# Fitting an antibody to a bacterial EIIB domain

The target is the EIIB type-1 domain of the PTS system beta-glucoside-specific EIIBCA component from Dickeya chrysanthemi.

Target sequence: MNYETLASEIRDGVGGQENIISVIHCATRLRFKLRDNTNANADALKNNPGIIMVVESGGQFQVVVGNQVADVYQALLSLDGMARFS

Starting antibody Fv: VH: QVQLQQSGPRLVRPSQTLSLTCAISGDSISARSRVWSWIRQSPSRGLEWLGRTYFHRVWFNDYAVSVKSRITVNPDTSRNQFTLQLNSVTPEDTALYYCARDLVIGGVVKEVFAYWGQGTLVTVSS VL: QSALTQPASVSGSPGQSITISCTGTSSDIGEDAEVSWYQQHPDKAPKVLLYENDKRPSGVSSRFSGSKSGNTASLTISGLQAEDQADYHCSSTDEDDFPVFGGGTKLTVL

The site runs from a target helix (A42 to N47), through a loop carrying P49, into a largely hydrophobic strand (I52 to S57) and a glycine turn. Target R29, R31 and K33 form a basic patch alongside.

Every structure here, and every verdict on whether binding rises, falls or holds, is computed rather than measured. Numbering is sequential along each chain, not by an antibody scheme. Each step modifies the parent, the best design so far.

## Step 1

Problem: If heavy-chain R32N/V108K were built, would it beat the parent at binding?

Solution: Probably not; it is predicted to fall short, so the parent stays. Heavy-chain R32, in CDR-H1, hydrogen-bonds to target N47 and the K46 backbone, while V108, in CDR-H3, rests against target V54, V55 and E56. The variant cannot be placed reliably. Asparagine may be too short, or lysine's charge may suit that mostly nonpolar surface poorly.

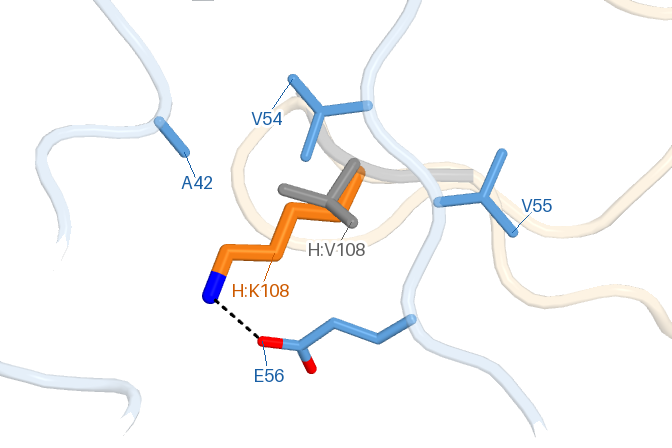
Heavy-chain V108K beside target A42, V54, V55 and E56, with the old side chain gray, the new one orange and target residues blue. Only one of the repeated predictions is pictured each time, with dashes for its possible hydrogen bonds; some don't hold up in repeat predictions, and the text doesn't count them.

## Step 2

Problem: Is it correct to say that heavy-chain H56M/light-chain D32Q outperforms the parent?

Solution: No; it is predicted to underperform and is dropped. Heavy-chain H56, in CDR-H2, hydrogen-bonds to the target backbone at P49, I51 and I52. Light-chain D32, in CDR-L1, forms a salt bridge with target K33. The new pose is uncertain, but methionine lacks histidine's ring nitrogens and glutamine lacks a charge, so either interaction could suffer.

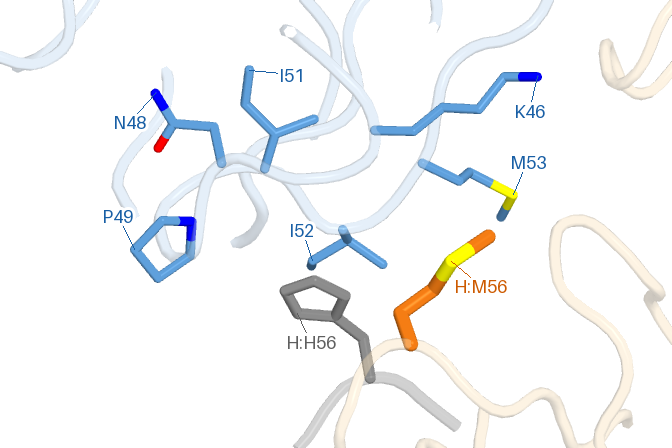
Heavy-chain H56M beside target P49, I51 and I52.

## Step 3

Problem: Is heavy-chain F60Y/V108I better, worse or the same as the parent?

Solution: Better, by prediction, and it becomes the parent. Heavy-chain Y60, in CDR-H2, keeps phenylalanine's contact with target I52. Heavy-chain I108 retains target V54, V55 and E56 and also reaches A42. Its extra carbon plausibly fills spare room, though the tyrosine may contribute too.

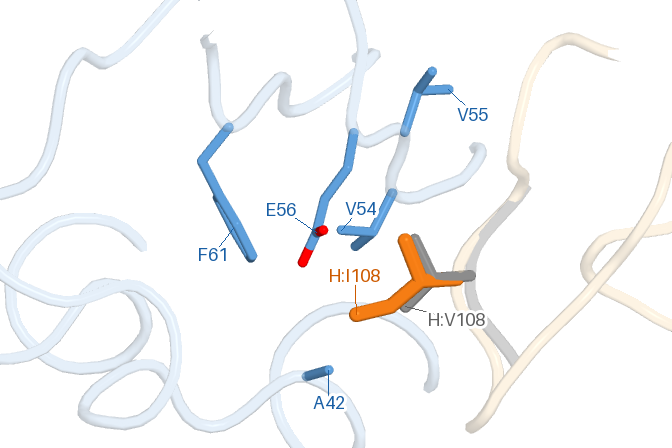
Heavy-chain V108I beside target A42, V54, V55, E56 and F61.

## Step 4

Problem: Should we expect heavy-chain Y54F/light-chain D32H to leave binding intact, or change it?

Solution: Expect a large change for the worse; the parent stays. Heavy-chain Y54, in CDR-H2, lies against target I52 and M53, and phenylalanine removes its hydroxyl. Histidine removes the negative charge facing target K33. No dependable pose emerges, so a broken salt bridge is only one possible cause.

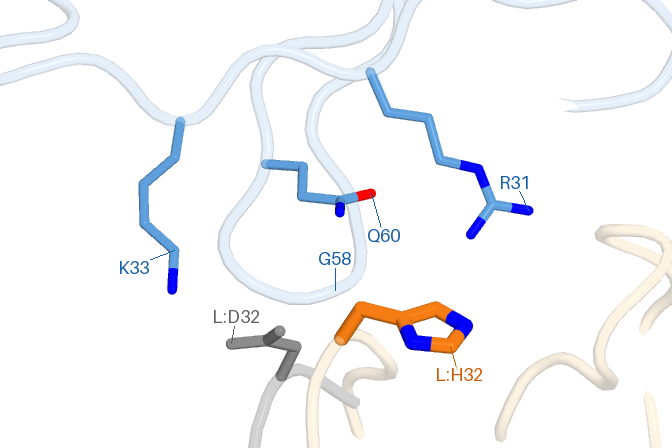
Light-chain D32H, laid onto the parent's pose, near target R31, K33, G58 and Q60.

## Step 5

Problem: Weaker or stronger: the binder with heavy-chain R52W/Y60V?

Solution: Much weaker in the prediction, so it is discarded. Heavy-chain R52, in CDR-H2, sits near target R29, and replacing it should ease charge repulsion. However, tryptophan may be too bulky there, or valine too small to cover target I52 as an aromatic ring does. The variant's placement is too uncertain to tell.

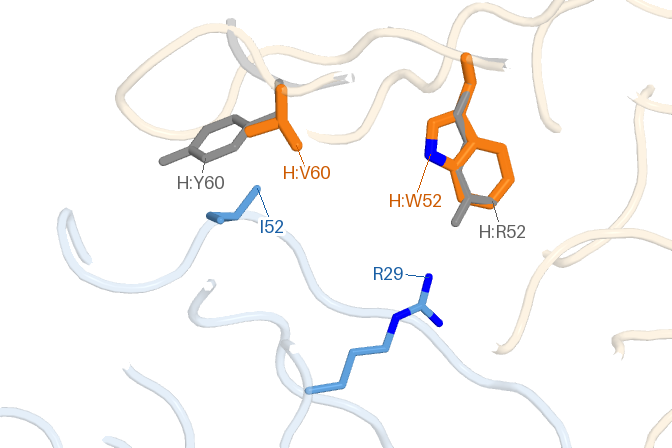
Heavy-chain R52W/Y60V, laid onto the parent's pose, near target R29 and I52.

## Step 6

Problem: If heavy-chain R32Q/H56I were built, would it beat the parent?

Solution: Probably not; it is predicted to fall far short and is set aside. In the parent, heavy-chain R32 hydrogen-bonds to target K46 and N47, and H56 to the backbone of target N48, P49 and I51. The new contacts are unresolved, but glutamine has less reach than arginine, and isoleucine's side chain cannot hydrogen-bond.

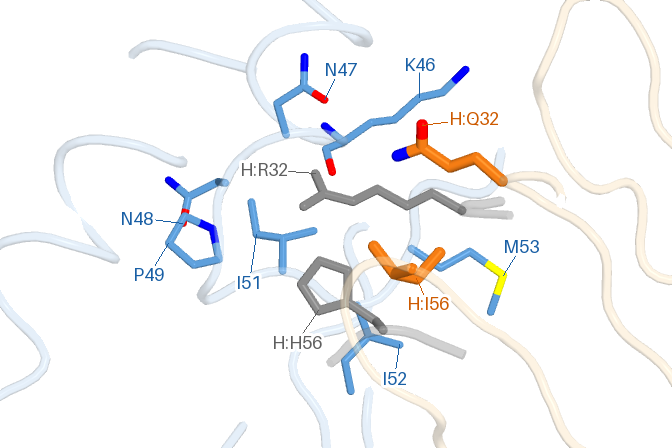
Heavy-chain R32Q/H56I beside target K46, N47, N48, P49 and I51.

## Step 7

Problem: Is it fair to say that heavy-chain H56V/K110Q outperforms the parent?

Solution: No; its computed binding is far worse, and the parent stands. Valine removes histidine's polar ring, while glutamine removes the CDR-H3 charge that pairs with target E56. Without a trustworthy pose, we can only infer that one or both losses matter.

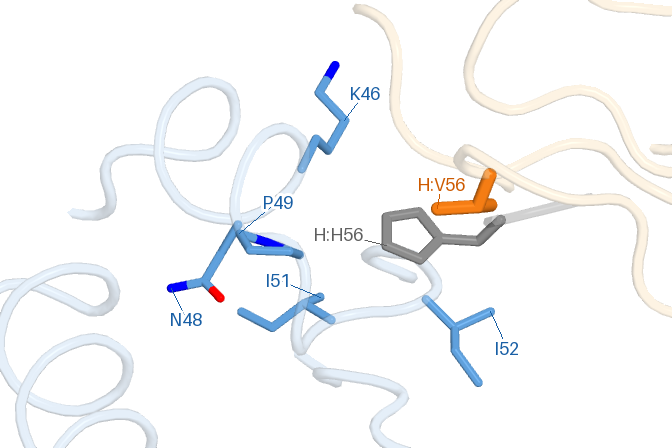
Heavy-chain H56V beside target N48, P49, I51 and I52.

## Step 8

Problem: Is heavy-chain G107Q/K110S better, worse or the same for binding?

Solution: Far worse, as modelled, so neither substitution is kept. Heavy-chain G107, in CDR-H3, only grazes target K46 and V54, and glutamine may crowd that spot. Serine also gives up the salt bridge to target E56. The variant has no clear placement to separate these explanations.

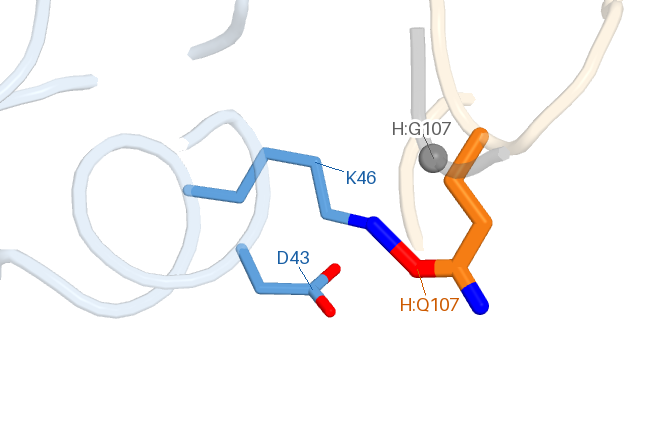
Heavy-chain G107Q beside target D43 and K46.

## Step 9

Problem: Should we expect heavy-chain G107A/light-chain D54S to preserve binding, or change it?

Solution: Expect a large change for the better; this is the new parent. Heavy-chain A107 nestles against target A42, D43 and K46, and nearby heavy-chain V109 gains contact with target M53. A methyl group may fill a small gap and steady the loop. Light-chain position 54, in CDR-L2, has no lasting target contact before or after, although an indirect contribution remains possible.

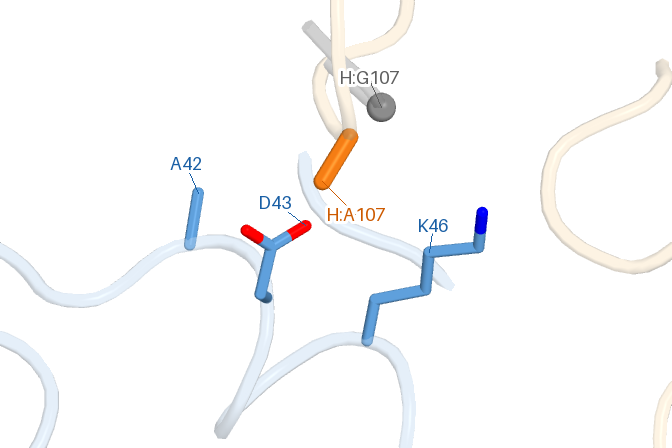
Heavy-chain G107A beside target A42, D43 and K46.

## Step 10

Problem: Weaker or stronger: the binder with heavy-chain R57L/light-chain P57I?

Solution: Stronger, by prediction, and both substitutions carry forward. Heavy-chain L57, in CDR-H2, leans on target P49 as arginine does, while light-chain position 57, in CDR-L2, makes no steady contact either way. The contacts do not explain the gain, though leucine may better suit proline's nonpolar ring.

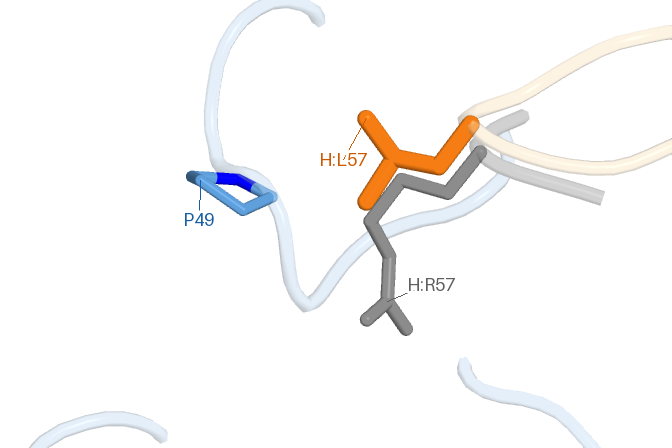
Heavy-chain R57L beside target P49.

## Step 11

Problem: If heavy-chain Y54L/I108M were built, would it beat the parent?

Solution: Probably not; it is predicted to trail far behind and is dropped. Heavy-chain L54 keeps target I52 but loses M53. Heavy-chain M108 touches target V54 and F61 as well as the parent's A42, V55 and E56. Wider contact need not mean better fit: losing the aromatic ring, or ordering a flexible methionine, may cost more.

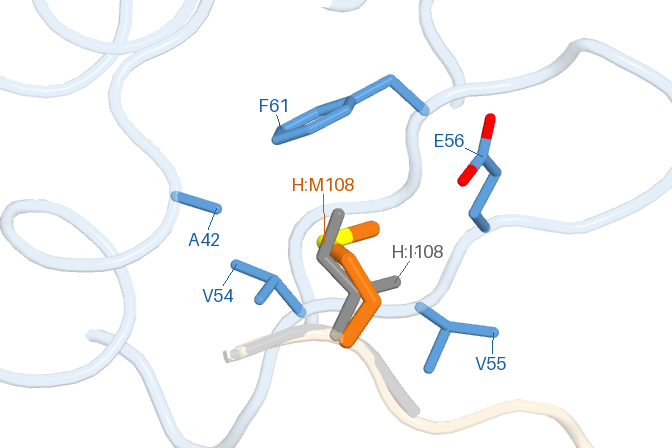
Heavy-chain I108M beside target A42, V54, V55, E56 and F61.

## Step 12

Problem: Is it correct to say that light-chain E34R/T93D outperforms the parent?

Solution: No; modelled binding is much poorer, so the parent stays. Light-chain E34, in CDR-L1, touches target S57 and G58 and hydrogen-bonds to the G58 and G59 backbone. Arginine keeps only a contact with G58. Light-chain D93, in CDR-L3, gains a hydrogen bond to target S57, and light-chain D32 and E95 gain backbone bonds to target G59 and R31, respectively. These apparently cannot offset losing glutamate's hold on the turn, or a cost of burying aspartate.

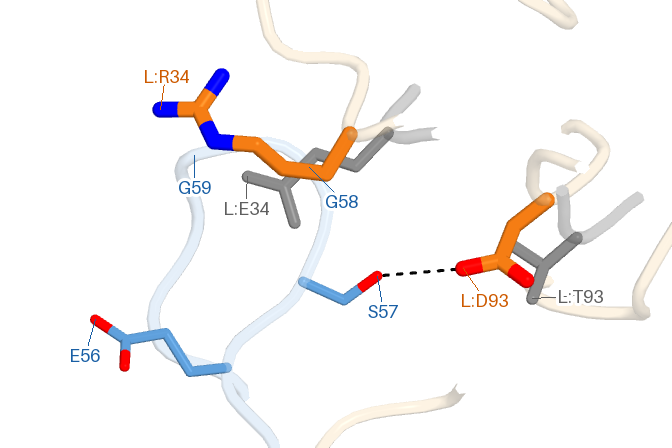
Light-chain E34R/T93D beside target E56, S57, G58 and G59.

## Step 13

Problem: Is light-chain D32E/T93V better, worse or the same as the parent?

Solution: Better, as computed, and it becomes the parent. Light-chain E32 preserves the salt bridge to target K33, while V93 gives up threonine's faint touch on target S57. No new contact explains the gain. The longer acid may meet the lysine more comfortably, or valine may help the antibody's own packing.

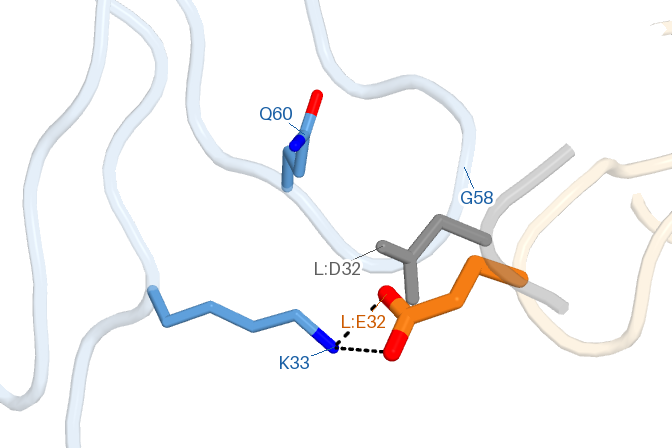
Light-chain D32E beside target K33, G58 and Q60.

## Step 14

Problem: Should we expect heavy-chain V35M/V109M to leave binding intact, or change it?

Solution: Expect a large change for the worse; neither is kept. Heavy-chain M35, in CDR-H1, still meets target M53. Heavy-chain M109 keeps the backbone bonds to target V54 and E56 and adds contact with M53 and V55, while heavy-chain R32 settles against target K46. These contacts do not explain the loss. Possibly compact, beta-branched valine supports the strand pairing better.

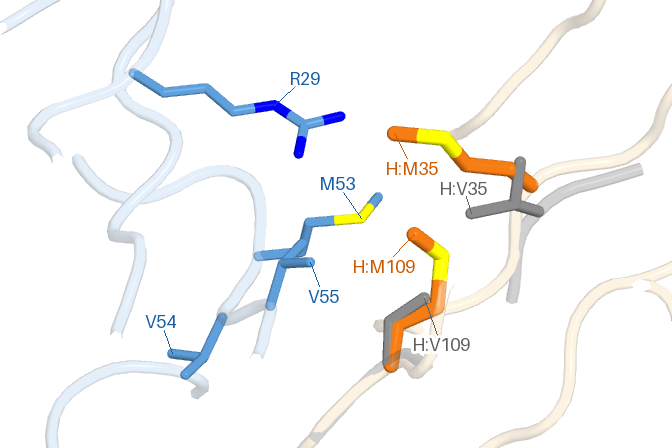
Heavy-chain V35M/V109M beside target R29, M53, V54 and V55.

## Step 15

Problem: Weaker or stronger: the binder with heavy-chain H56F/light-chain E34N?

Solution: Much weaker, by prediction, so the parent stands. Heavy-chain F56 still touches target P49, I51 and I52 but loses histidine's hydrogen bonds to the N48 and I51 backbone. Light-chain N34 merely brushes target G58 and G59, and heavy-chain L57 loses target P49. Lost backbone bonding at either site is a plausible cause.

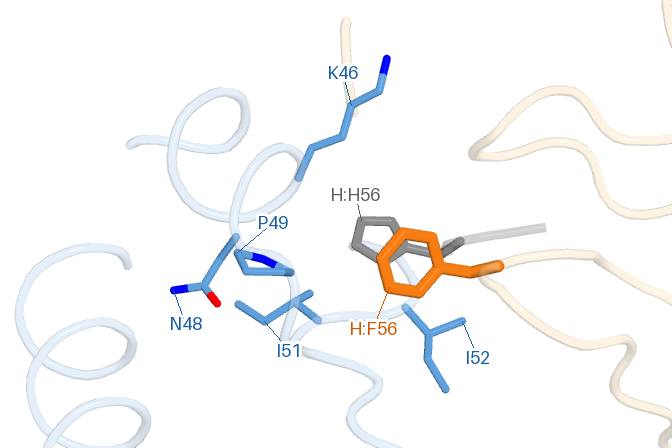
Heavy-chain H56F beside target N48, P49, I51 and I52.

## What this target wants

The best design comes from step 13 and is predicted to bind far better than the start. It carries heavy-chain R57L/F60Y/G107A/V108I and light-chain D32E/D54S/P57I/T93V.

Final sequence: VH: QVQLQQSGPRLVRPSQTLSLTCAISGDSISARSRVWSWIRQSPSRGLEWLGRTYFHLVWYNDYAVSVKSRITVNPDTSRNQFTLQLNSVTPEDTALYYCARDLVIGAIVKEVFAYWGQGTLVTVSS VL: QSALTQPASVSGSPGQSITISCTGTSSDIGEEAEVSWYQQHPDKAPKVLLYENSKRISGVSSRFSGSKSGNTASLTISGLQAEDQADYHCSSVDEDDFPVFGGGTKLTVL

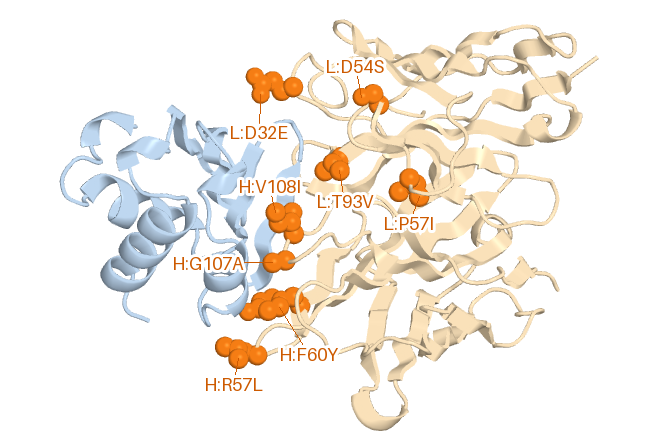
The final complex, with the target pale blue, the binder pale orange and side chains that differ from the start as orange spheres.

Because the substitutions come in pairs, single-position preferences are inferences. In heavy-chain CDR-H3, the predictions favor modest nonpolar growth: alanine at 107 against the target helix and isoleucine at 108, beside a valine at 109 whose backbone pairs with the target strand. In CDR-H2, they favor aromatic rings at 54 and 60 around target I52, and leucine at 57 on target P49.

They also favor polar partners for the target's backbone, namely heavy-chain H56 and light-chain E34, and keeping heavy-chain R32 by target N47. Complementary charges complete the interface: light-chain E32 faces target K33, and heavy-chain K110 faces target E56. Heavy-chain E111 and light-chain D97, both unvaried, pair with target R29, and D97 also with R31.

The predictions argue against hydrophobic replacements for heavy-chain H56, neutralized salt bridges, and long, flexible side chains at heavy-chain positions 107 to 109, even when these add contacts.